# Mutations of a nanobody against a Stormageddonvirus helix-turn-helix DNA binding domain protein

Target, a helix-turn-helix DNA binding domain protein from Stormageddonvirus: MTATITEVSPQTVATARRALALIASEQRLIGYAEFGDLLTALGVEGVPPREHYSLRSRYLGHVLGAVGLENGRRGEPLLTAIVRHVVNGKLAEVNPKGYAWPVEQVYGLELSSNSAVAHSHREAERCHAHQWVL

Starting nanobody, numbered sequentially rather than by an antibody scheme: QVQLVESGGGLVQAGGSLRLSCAASGFSLSDVQTRWYRQAPGKEREWVAAIIVLGDRTYYADSVKGRFTISRDNAKNTVYLQMNSLKPEDTAVYYCNVNLRIDWDDTEDYWGQGTQVTVSA

Predicted complex (target, then binder):
């Protein structure tokens, strides 16, 4: 069975990148679920609703992967580093496997779960220090 | 449908050159890193070279540095491996490889069929 690459529209990637760049410029992080709500509020069509958790998680992962690749093509820090799980109402860590993939494509690194988390902290600092052009 | 097709292998004398091609379809090679691997008879598949997304930077196994060059032509969606100063120990089947996201927490390696390179003494 041939696996299919899920393609996210260029418009969705651009909207997502700009939204995350604004959050980064404000020295903030954002939760995964809030990120999905933000995309819907910004007019991105096709974001699965919260009650369809598995579909929503899959879709948002593809959006974030595409944003990370776009950051790489532009020579920017990967904004995927500022999107985190929320545990007990508090921002926690990235999803290590989901975060690692675009990093590996862009930087050529091989990351374990622990090294992916560590890398995400340094990359978030780069995102917060970067002067974003929106 | 994702597909990788290697070509350009053949028989060459030591000291000669070959250029291998890896033509991709179903995705863009500019979106992911591409790696070359090789496998000699009775041996494990080994990494040879990579070209990554950031600035099209390239990396090589120590055994091929200075002799092999990986490059990419985005218009043709093709990655190349220029092999110079070939040695008998370079004899192997050469494969190109990408790792693509199939789900946010799941990825899959794709390989071409391979192309045989034989270097005679």
């Amino acid at each position: 069975m041939t696996a299919t690459i899920t393609e996210v529209s260029p418009q969705t990637v651009a909207t997502a990148r700009r939204a995350l760049a604004l959050i980064a410029s404000e020295q903030r992080l954002i939760g995964y679920a809030e990120f999905g709500d933000l995309l819907t509020a910004l007019g991105v069509e096709g974001v699965p609703p919260r009650e369809h958790y598995s579909l929503r998680s899959r879709y948002l992962g593809h959006v974030l992967g595409a944003v990370g690749l776009e950051n790489g093509r532009r020579g920017e820090p990967l904004l995927t580093a500022i999107v985190r799980h929320v545990v007990n109402g508090k921002l926690a860590e990235v999803n290590p496997k989901g975060y690692a993939w675009p990093v590996e494509q862009v930087y050529g690194l091989e990351l374990s779960s622990n090294s992916a988390v560590a890398h995400s902290h340094r990359e978030a600092e780069r995102c917060h220090a970067h002067q974003w052009v929106l | 449908q994702v597909q990788l097709v290697e070509s350009g292998g053949g028989l060459v004398q030591a000291g000669g050159s070959l250029r291998l091609s890896c033509a991709a379809s179903g995705f863009s090679l500019s979106d992911v890193q591409t790696r070359w691997y090789r496998q000699a008879p009775g041996k494990e598949r080994e990494w040879v070279a990579a070209i990554i997304v950031l600035g099209d930077r390239t990396y090589y196994a120590d055994s091929v540095k200075g002799r092999f060059t990986i490059s990419r032509d985005n218009a043709k969606n093709t990655v190349y491996l220029q092999m110079n100063s070939l040695k008998p120990e370079d004899t192997a089947v050469y494969y190109c490889n990408v790792n693509l996201r199939i789900d946010w927490d799941d990825t899959e390696d794709y390989w071409g069929q391979g192309t045989q390179v034989t270097v005679s003494a």

Every structure and outcome described here was predicted by computation, and none was measured.

## Step 1: Leu54 to Ile

Mutating Leu54 to Ile in CDR2 gave a design that scored far above the starting nanobody and became the reference. Both side chains packed against the target's Val106 and Tyr107, although Ile lost a backbone hydrogen bond with Val106. Elsewhere, binder Asp31 reached target Leu69 and binder Arg101 reached target Gly61, while a few other contacts lapsed. These mixed changes did not explain so large a gain.

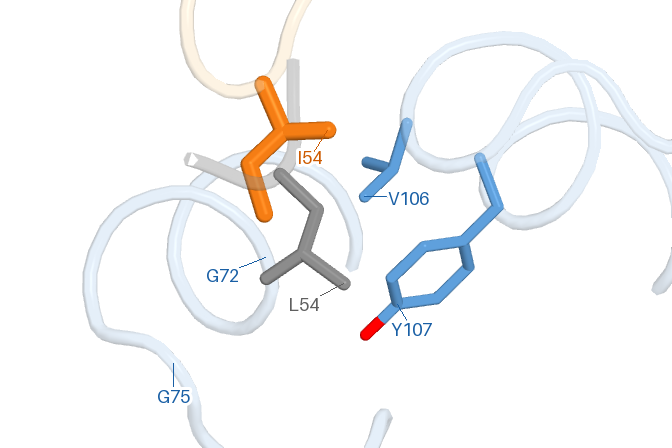
Leu54 to Ile beside target Val106 and Tyr107, with the old side chain gray, the new one orange and target residues blue. Only one of the repeated predictions is pictured each time, with dashes for its possible hydrogen bonds; the description keeps to bonds found in a majority of the models.

## Step 2: Trp104 to Asp

With Trp104 changed to Asp in CDR3, the design scored far below the reference. The tryptophan had rested against target Tyr32, Tyr53, Ser57 and Leu60 and made several hydrogen bonds. The variant could not be placed reliably, probably because a small, charged side chain could not cover this largely nonpolar surface.

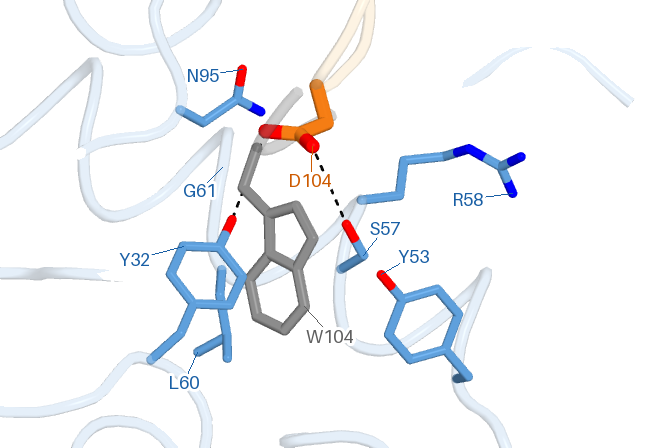
Trp104 to Asp near target Tyr32, Tyr53, Ser57 and Leu60.

## Step 3: Ser30 to Tyr

Ser30 to Tyr, in CDR1, scored about level with the reference and was not kept. The backbone hydrogen bond to target Arg73 survived, and both the new ring and binder Ile54 leaned on that arginine, without evident benefit.

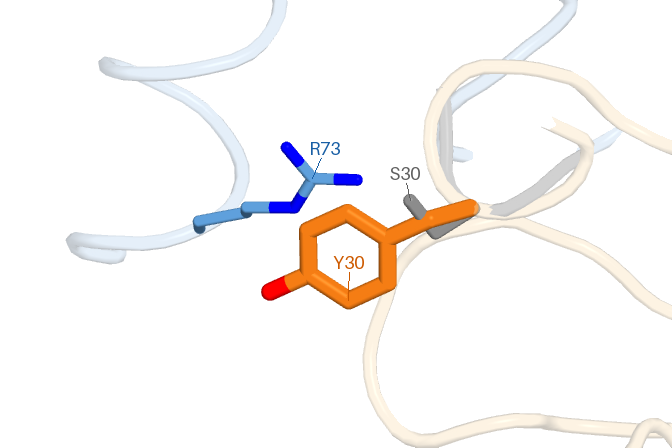
Ser30 to Tyr beside target Arg73.

## Step 4: Glu108 to Tyr

The CDR3 mutation Glu108 to Tyr scored far below the reference. No binding mode could be predicted with confidence, yet the glutamate had made no lasting contact with the target, so the contacts offered no explanation.

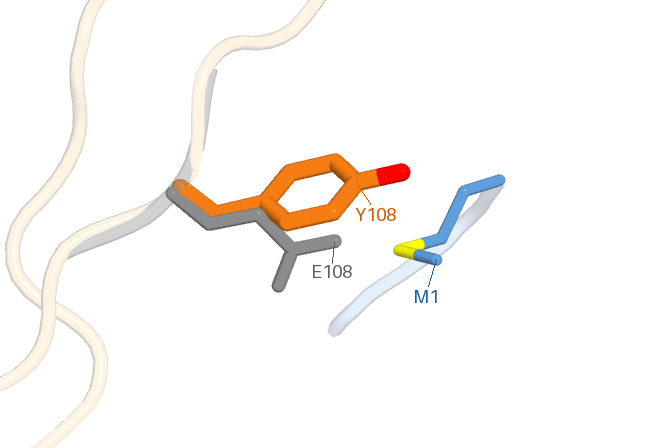
Glu108 to Tyr near target Met1, with the variant overlaid on the earlier design's pose.

## Step 5: Asp31 to Glu

Lengthening Asp31 to Glu in CDR1 put the design below the reference. Aspartate had packed against target Leu69 and formed a salt bridge with Arg73. Glutamate only grazed the surface, and binder Ser30 also lost its hydrogen bond to Arg73. The site appeared to need the right reach as well as a negative charge.

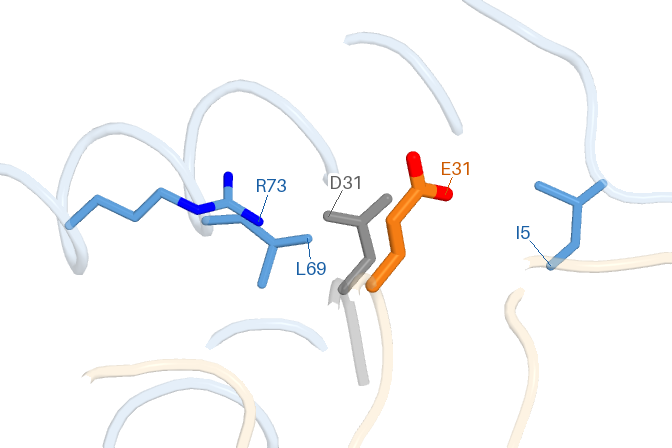
Asp31 to Glu near target Ile5, Leu69 and Arg73.

## Step 6: Arg101 to Met

Arg101 to Met, in CDR3, scored above the reference and replaced it. Methionine gave up arginine's hydrogen bonds but still packed against target Gly61, His62, Gly98 and Trp101. Binder Trp104 meanwhile left target Tyr53 and met Gly61 and Leu64. A flexible, uncharged chain may have suited this site because it could lie against glycines and rings without burying a charge.

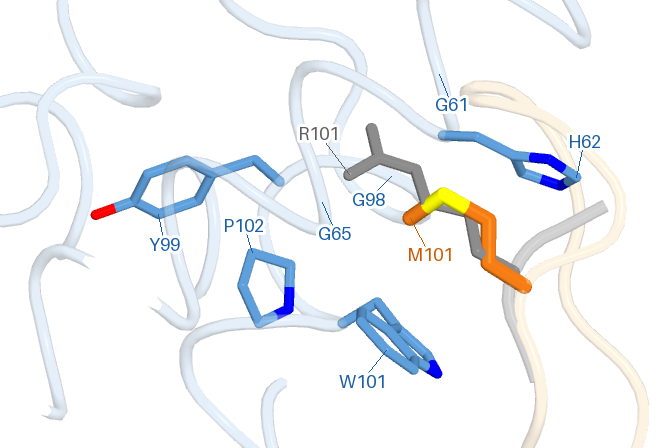
Arg101 to Met among target Gly61, His62, Gly98 and Trp101.

## Step 7: Leu100 to Tyr and Ile102 to Val

Together, the CDR3 mutations Leu100 to Tyr and Ile102 to Val scored far below the reference. Tyrosine reached target Met1 and Thr4, whereas leucine had only brushed target Trp101. However, position 102 lost its backbone hydrogen bond to target His62, and binder Met101 stopped packing there. The loop may have shifted, though neither mutation could be blamed individually.

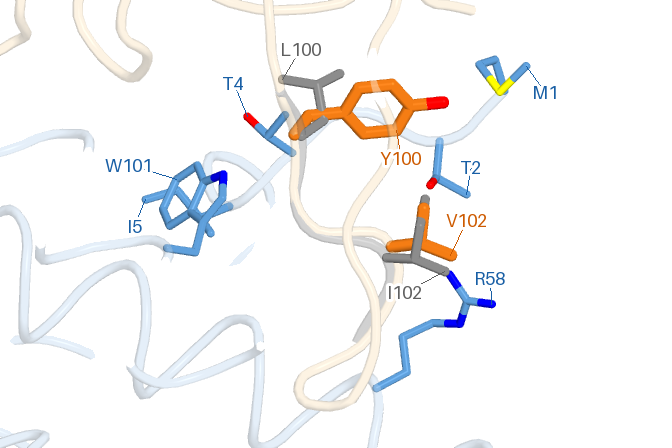
Leu100 to Tyr and Ile102 to Val near target Met1, Thr4, Arg58 and Trp101.

## Step 8: Gln33 to Met and Asp109 to Arg

Combining Gln33 to Met in CDR1 with Asp109 to Arg in CDR3 produced a design that scored above the reference, and both mutations were carried forward. Methionine lost a hydrogen bond to the backbone of target Glu104, kept the contacts with Gln105 and added packing on Gly108. Asp109 had had no stable partner, but arginine formed salt bridges with target Glu104 and Glu110. Binder Arg35 and Asn99 also engaged Glu104. Reversing a charge near this acidic patch plausibly helped, although the two mutations were not tested separately.

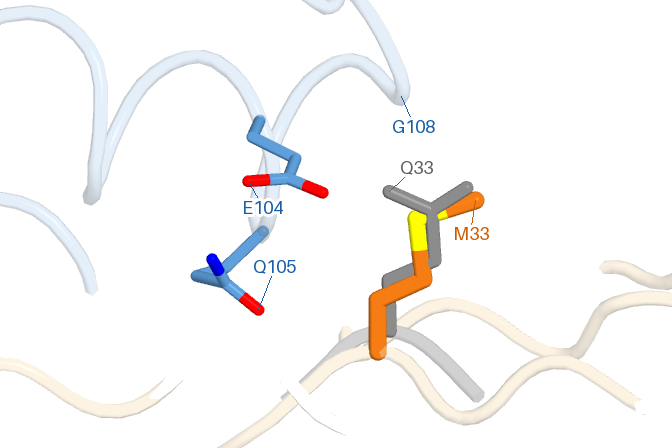
Gln33 to Met beside target Glu104, Gln105 and Gly108.

## Step 9: Asp103 to Ala, Asp105 to Gly and Asp106 to Glu

Three CDR3 mutations, Asp103 to Ala, Asp105 to Gly and Asp106 to Glu, jointly scored above the reference and were all retained. Alanine preserved the packing against target Ser57 and Arg58. Position 105 lost a hydrogen bond to target Asn95, and position 106 a salt bridge with target Lys97. Those losses did not account for the improvement; shedding two charges or changing the loop's flexibility might have contributed.

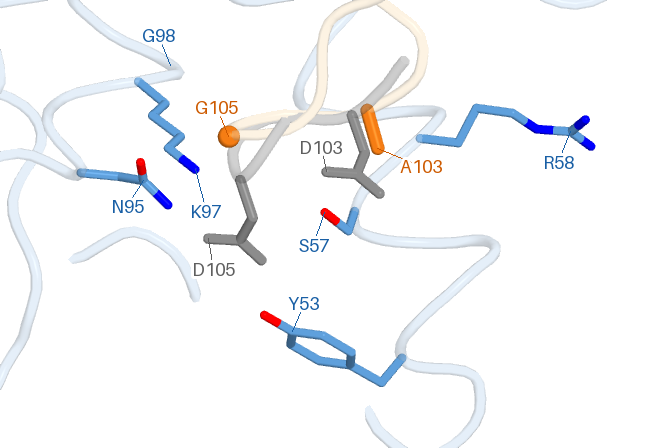
Asp103 to Ala and Asp105 to Gly near target Ser57, Arg58, Asn95 and Lys97.

## Step 10: Gly26 to Ala, Tyr59 to Phe and Ala103 to Pro

A variant carrying Gly26 to Ala in CDR1, Tyr59 to Phe in CDR2 and Ala103 to Pro in CDR3 scored far below the reference. The first two positions had little or no target contact in either form. Proline lost alanine's packing on target Ser57 and Arg58, and binder Met101 lost its backbone hydrogen bond to target His62. Proline's rigid ring may have distorted CDR3, but its effect was not isolated.

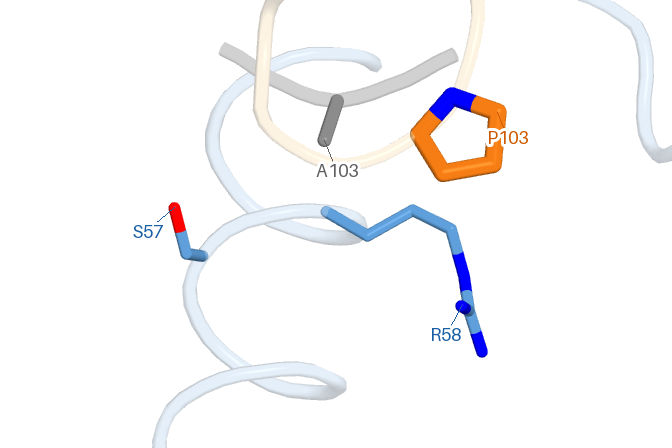
Ala103 to Pro near target Ser57 and Arg58.

## Step 11: Trp104 to Phe

When Trp104 became Phe, the design scored below the reference. Phenylalanine still packed against target Tyr32, Gly61, Leu64, Asn95 and Gly98, but it no longer reached Thr80, Tyr99 or Pro102 and made no hydrogen bond to Tyr32. The pocket seemed to reward both the size of the indole and its hydrogen-bond donor.

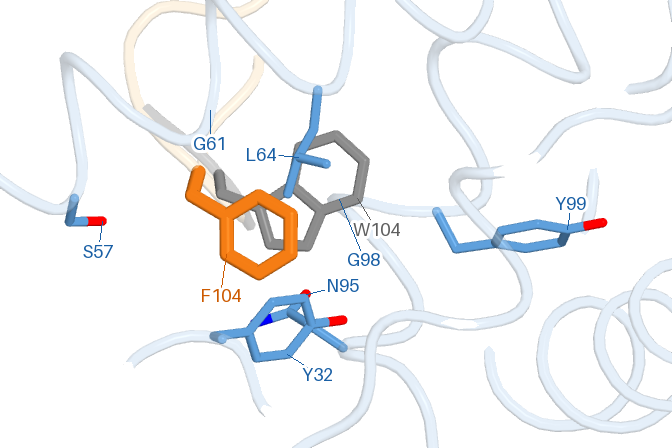
Trp104 to Phe among target Tyr32, Gly61, Leu64 and Tyr99.

## Step 12: Arg35 to His

Arg35 to His, in CDR1, scored roughly the same as the reference, which stayed in place. Salt bridges with target Glu104 and Glu110 gave way to glancing contact. They were apparently dispensable, perhaps because binder Arg109 paired with the same glutamates.

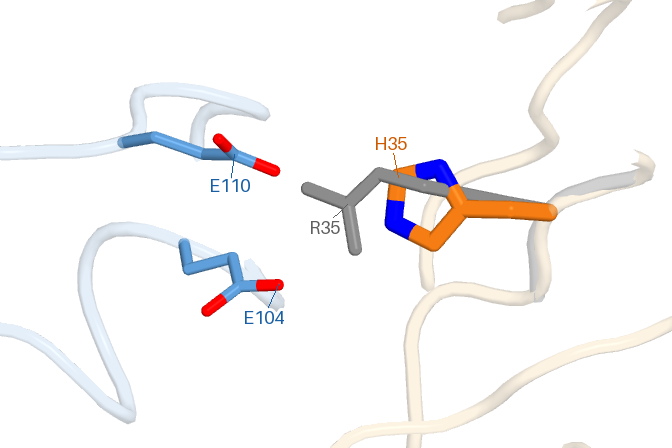
Arg35 to His near target Glu104 and Glu110.

## Step 13: Arg35 to Asn, Met101 to Trp and Gly105 to Gln

Mutating Arg35 to Asn, Met101 to Trp and Gly105 to Gln left the design far below the reference. The model found no dependable pose. Since step 12 had shown the Arg35 salt bridges to be expendable, crowding in CDR3 was a plausible cause, particularly where methionine had fitted against target Gly61, His62 and Trp101. The three effects could not be separated.

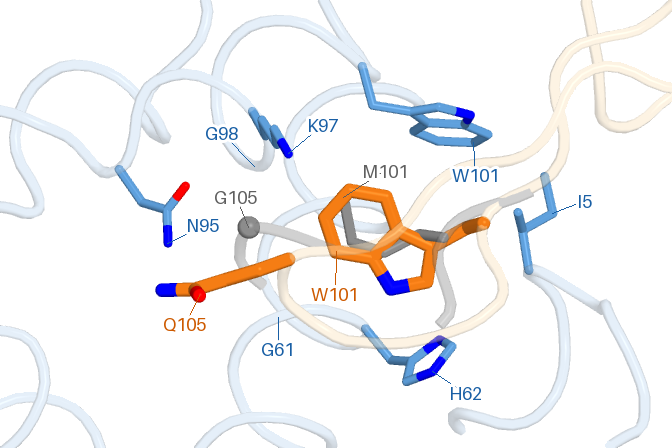
Met101 to Trp and Gly105 to Gln near target His62, Asn95, Lys97 and Trp101.

## Step 14: Val53 to Leu, Ile54 to Ala and Ala103 to Gly

The combination of Val53 to Leu, Ile54 to Ala and Ala103 to Gly scored far below the reference. Leucine kept the backbone hydrogen bond with target Gln105 but no longer packed against it. Alanine lost isoleucine's contacts with target Gly72, Arg73 and Val106, and glycine lost the packing on Ser57 and Arg58. Thinner packing in both CDR2 and CDR3 probably lay behind the drop.

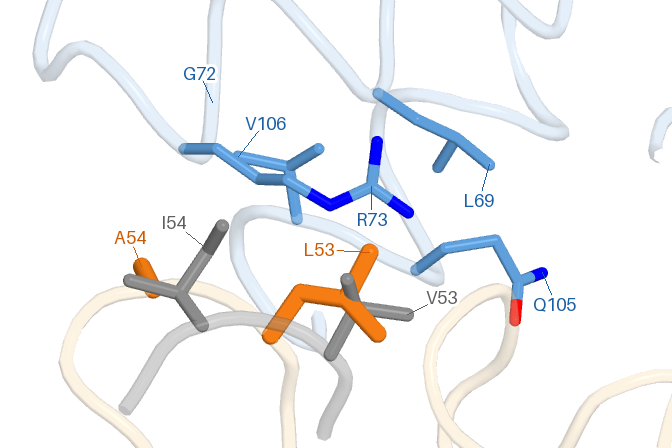
Val53 to Leu and Ile54 to Ala near target Leu69, Arg73, Gln105 and Val106.

## Step 15: Asp31 to Leu, Asn99 to Tyr and Trp104 to Leu

With Asp31 to Leu, Asn99 to Tyr and Trp104 to Leu, the nanobody scored far below the reference. Position 31 lost its salt bridge with target Arg73, and position 99 traded a hydrogen bond to target Glu104 for packing. Leucine at 104 still touched target Tyr32 and Gly61 but missed much of the pocket, including Leu64 and Tyr99. The result agreed with the single mutations at 31 and 104, without showing which change cost most.

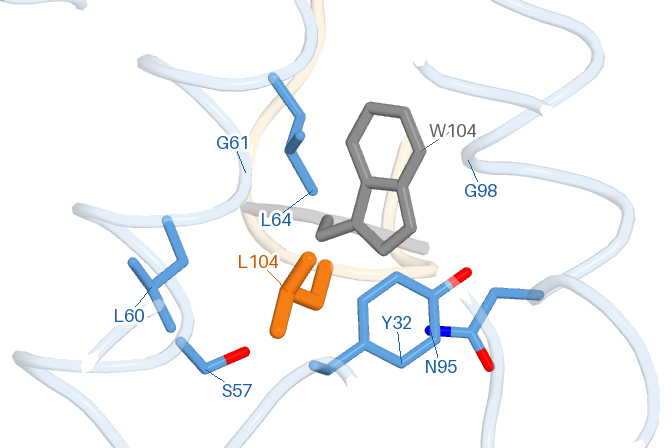
Trp104 to Leu among target Tyr32, Ser57, Leu60 and Gly61.

## Step 16: Thr107 to Trp

Enlarging Thr107 to Trp in CDR3 scored below the reference. Both residues packed against target Trp101, so the larger ring gained no new partner, while binder Arg109 lost its salt bridge with target Glu104. The added bulk may have displaced this end of the loop.

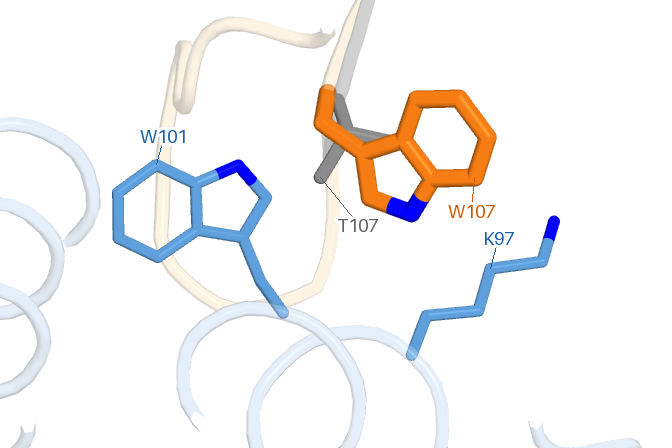
Thr107 to Trp near target Lys97 and Trp101.

## Step 17: Met33 to Ile, Met101 to Arg and Arg109 to Gln

Met33 to Ile, Met101 to Arg and Arg109 to Gln together scored far below the reference. The predicted placement was too uncertain to assign contacts. The mutations altered the side chain lying on target Gln105, returned a charge beside target His62 and removed one facing target Glu104 and Glu110. Any of these could have contributed.

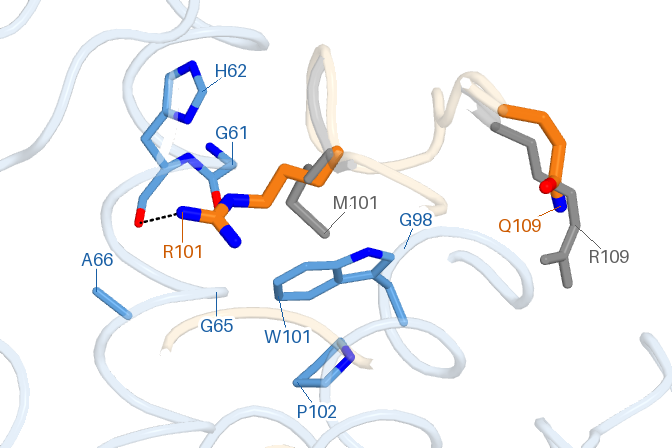
Met101 to Arg and Arg109 to Gln, with target Gly61, His62, Gly98 and Trp101 drawn.

## The resulting design and the target's preferences

The best design came from step 9. It scored far above the starting nanobody, had a confidently predicted interface, and carried the new residues Met33, Ile54, Met101, Ala103, Gly105, Glu106 and Arg109.

Its sequence: QVQLVESGGGLVQAGGSLRLSCAASGFSLSDVMTRWYRQAPGKEREWVAAIIVIGDRTYYADSVKGRFTISRDNAKNTVYLQMNSLKPEDTAVYYCNVNLMIAWGETERYWGQGTQVTVSA

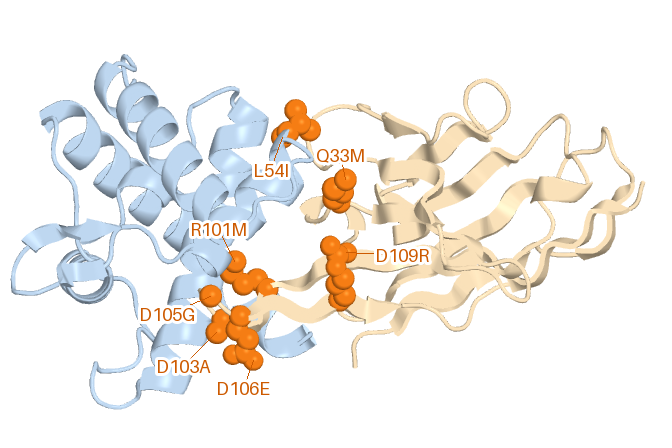
The final complex, with the target pale blue, the binder pale orange and side chains that differ from the start as orange spheres.

The predictions favored tryptophan at binder position 104, filling the pocket around target Tyr32, Gly61, Leu64 and Tyr99 and hydrogen bonding to Tyr32. They preferred slender, uncharged methionine at 101, against target His62 and Trp101; branched isoleucine at 54, against target Val106; and short, acidic aspartate at 31, paired with target Arg73. On the weaker evidence of combined mutations, they also favored methionine at 33 beside target Gln105, alanine at 103 beside Ser57 and Arg58, and arginine at 109 facing Glu104 and Glu110.

Binder positions 30 and 35 each tolerated a substitution. The predictions argued against shrinking Trp104, lengthening Asp31, placing large aromatics at 107 or 108 and, less certainly, putting proline or glycine at 103. Extra bulk or extra contacts alone did not ensure better predicted binding.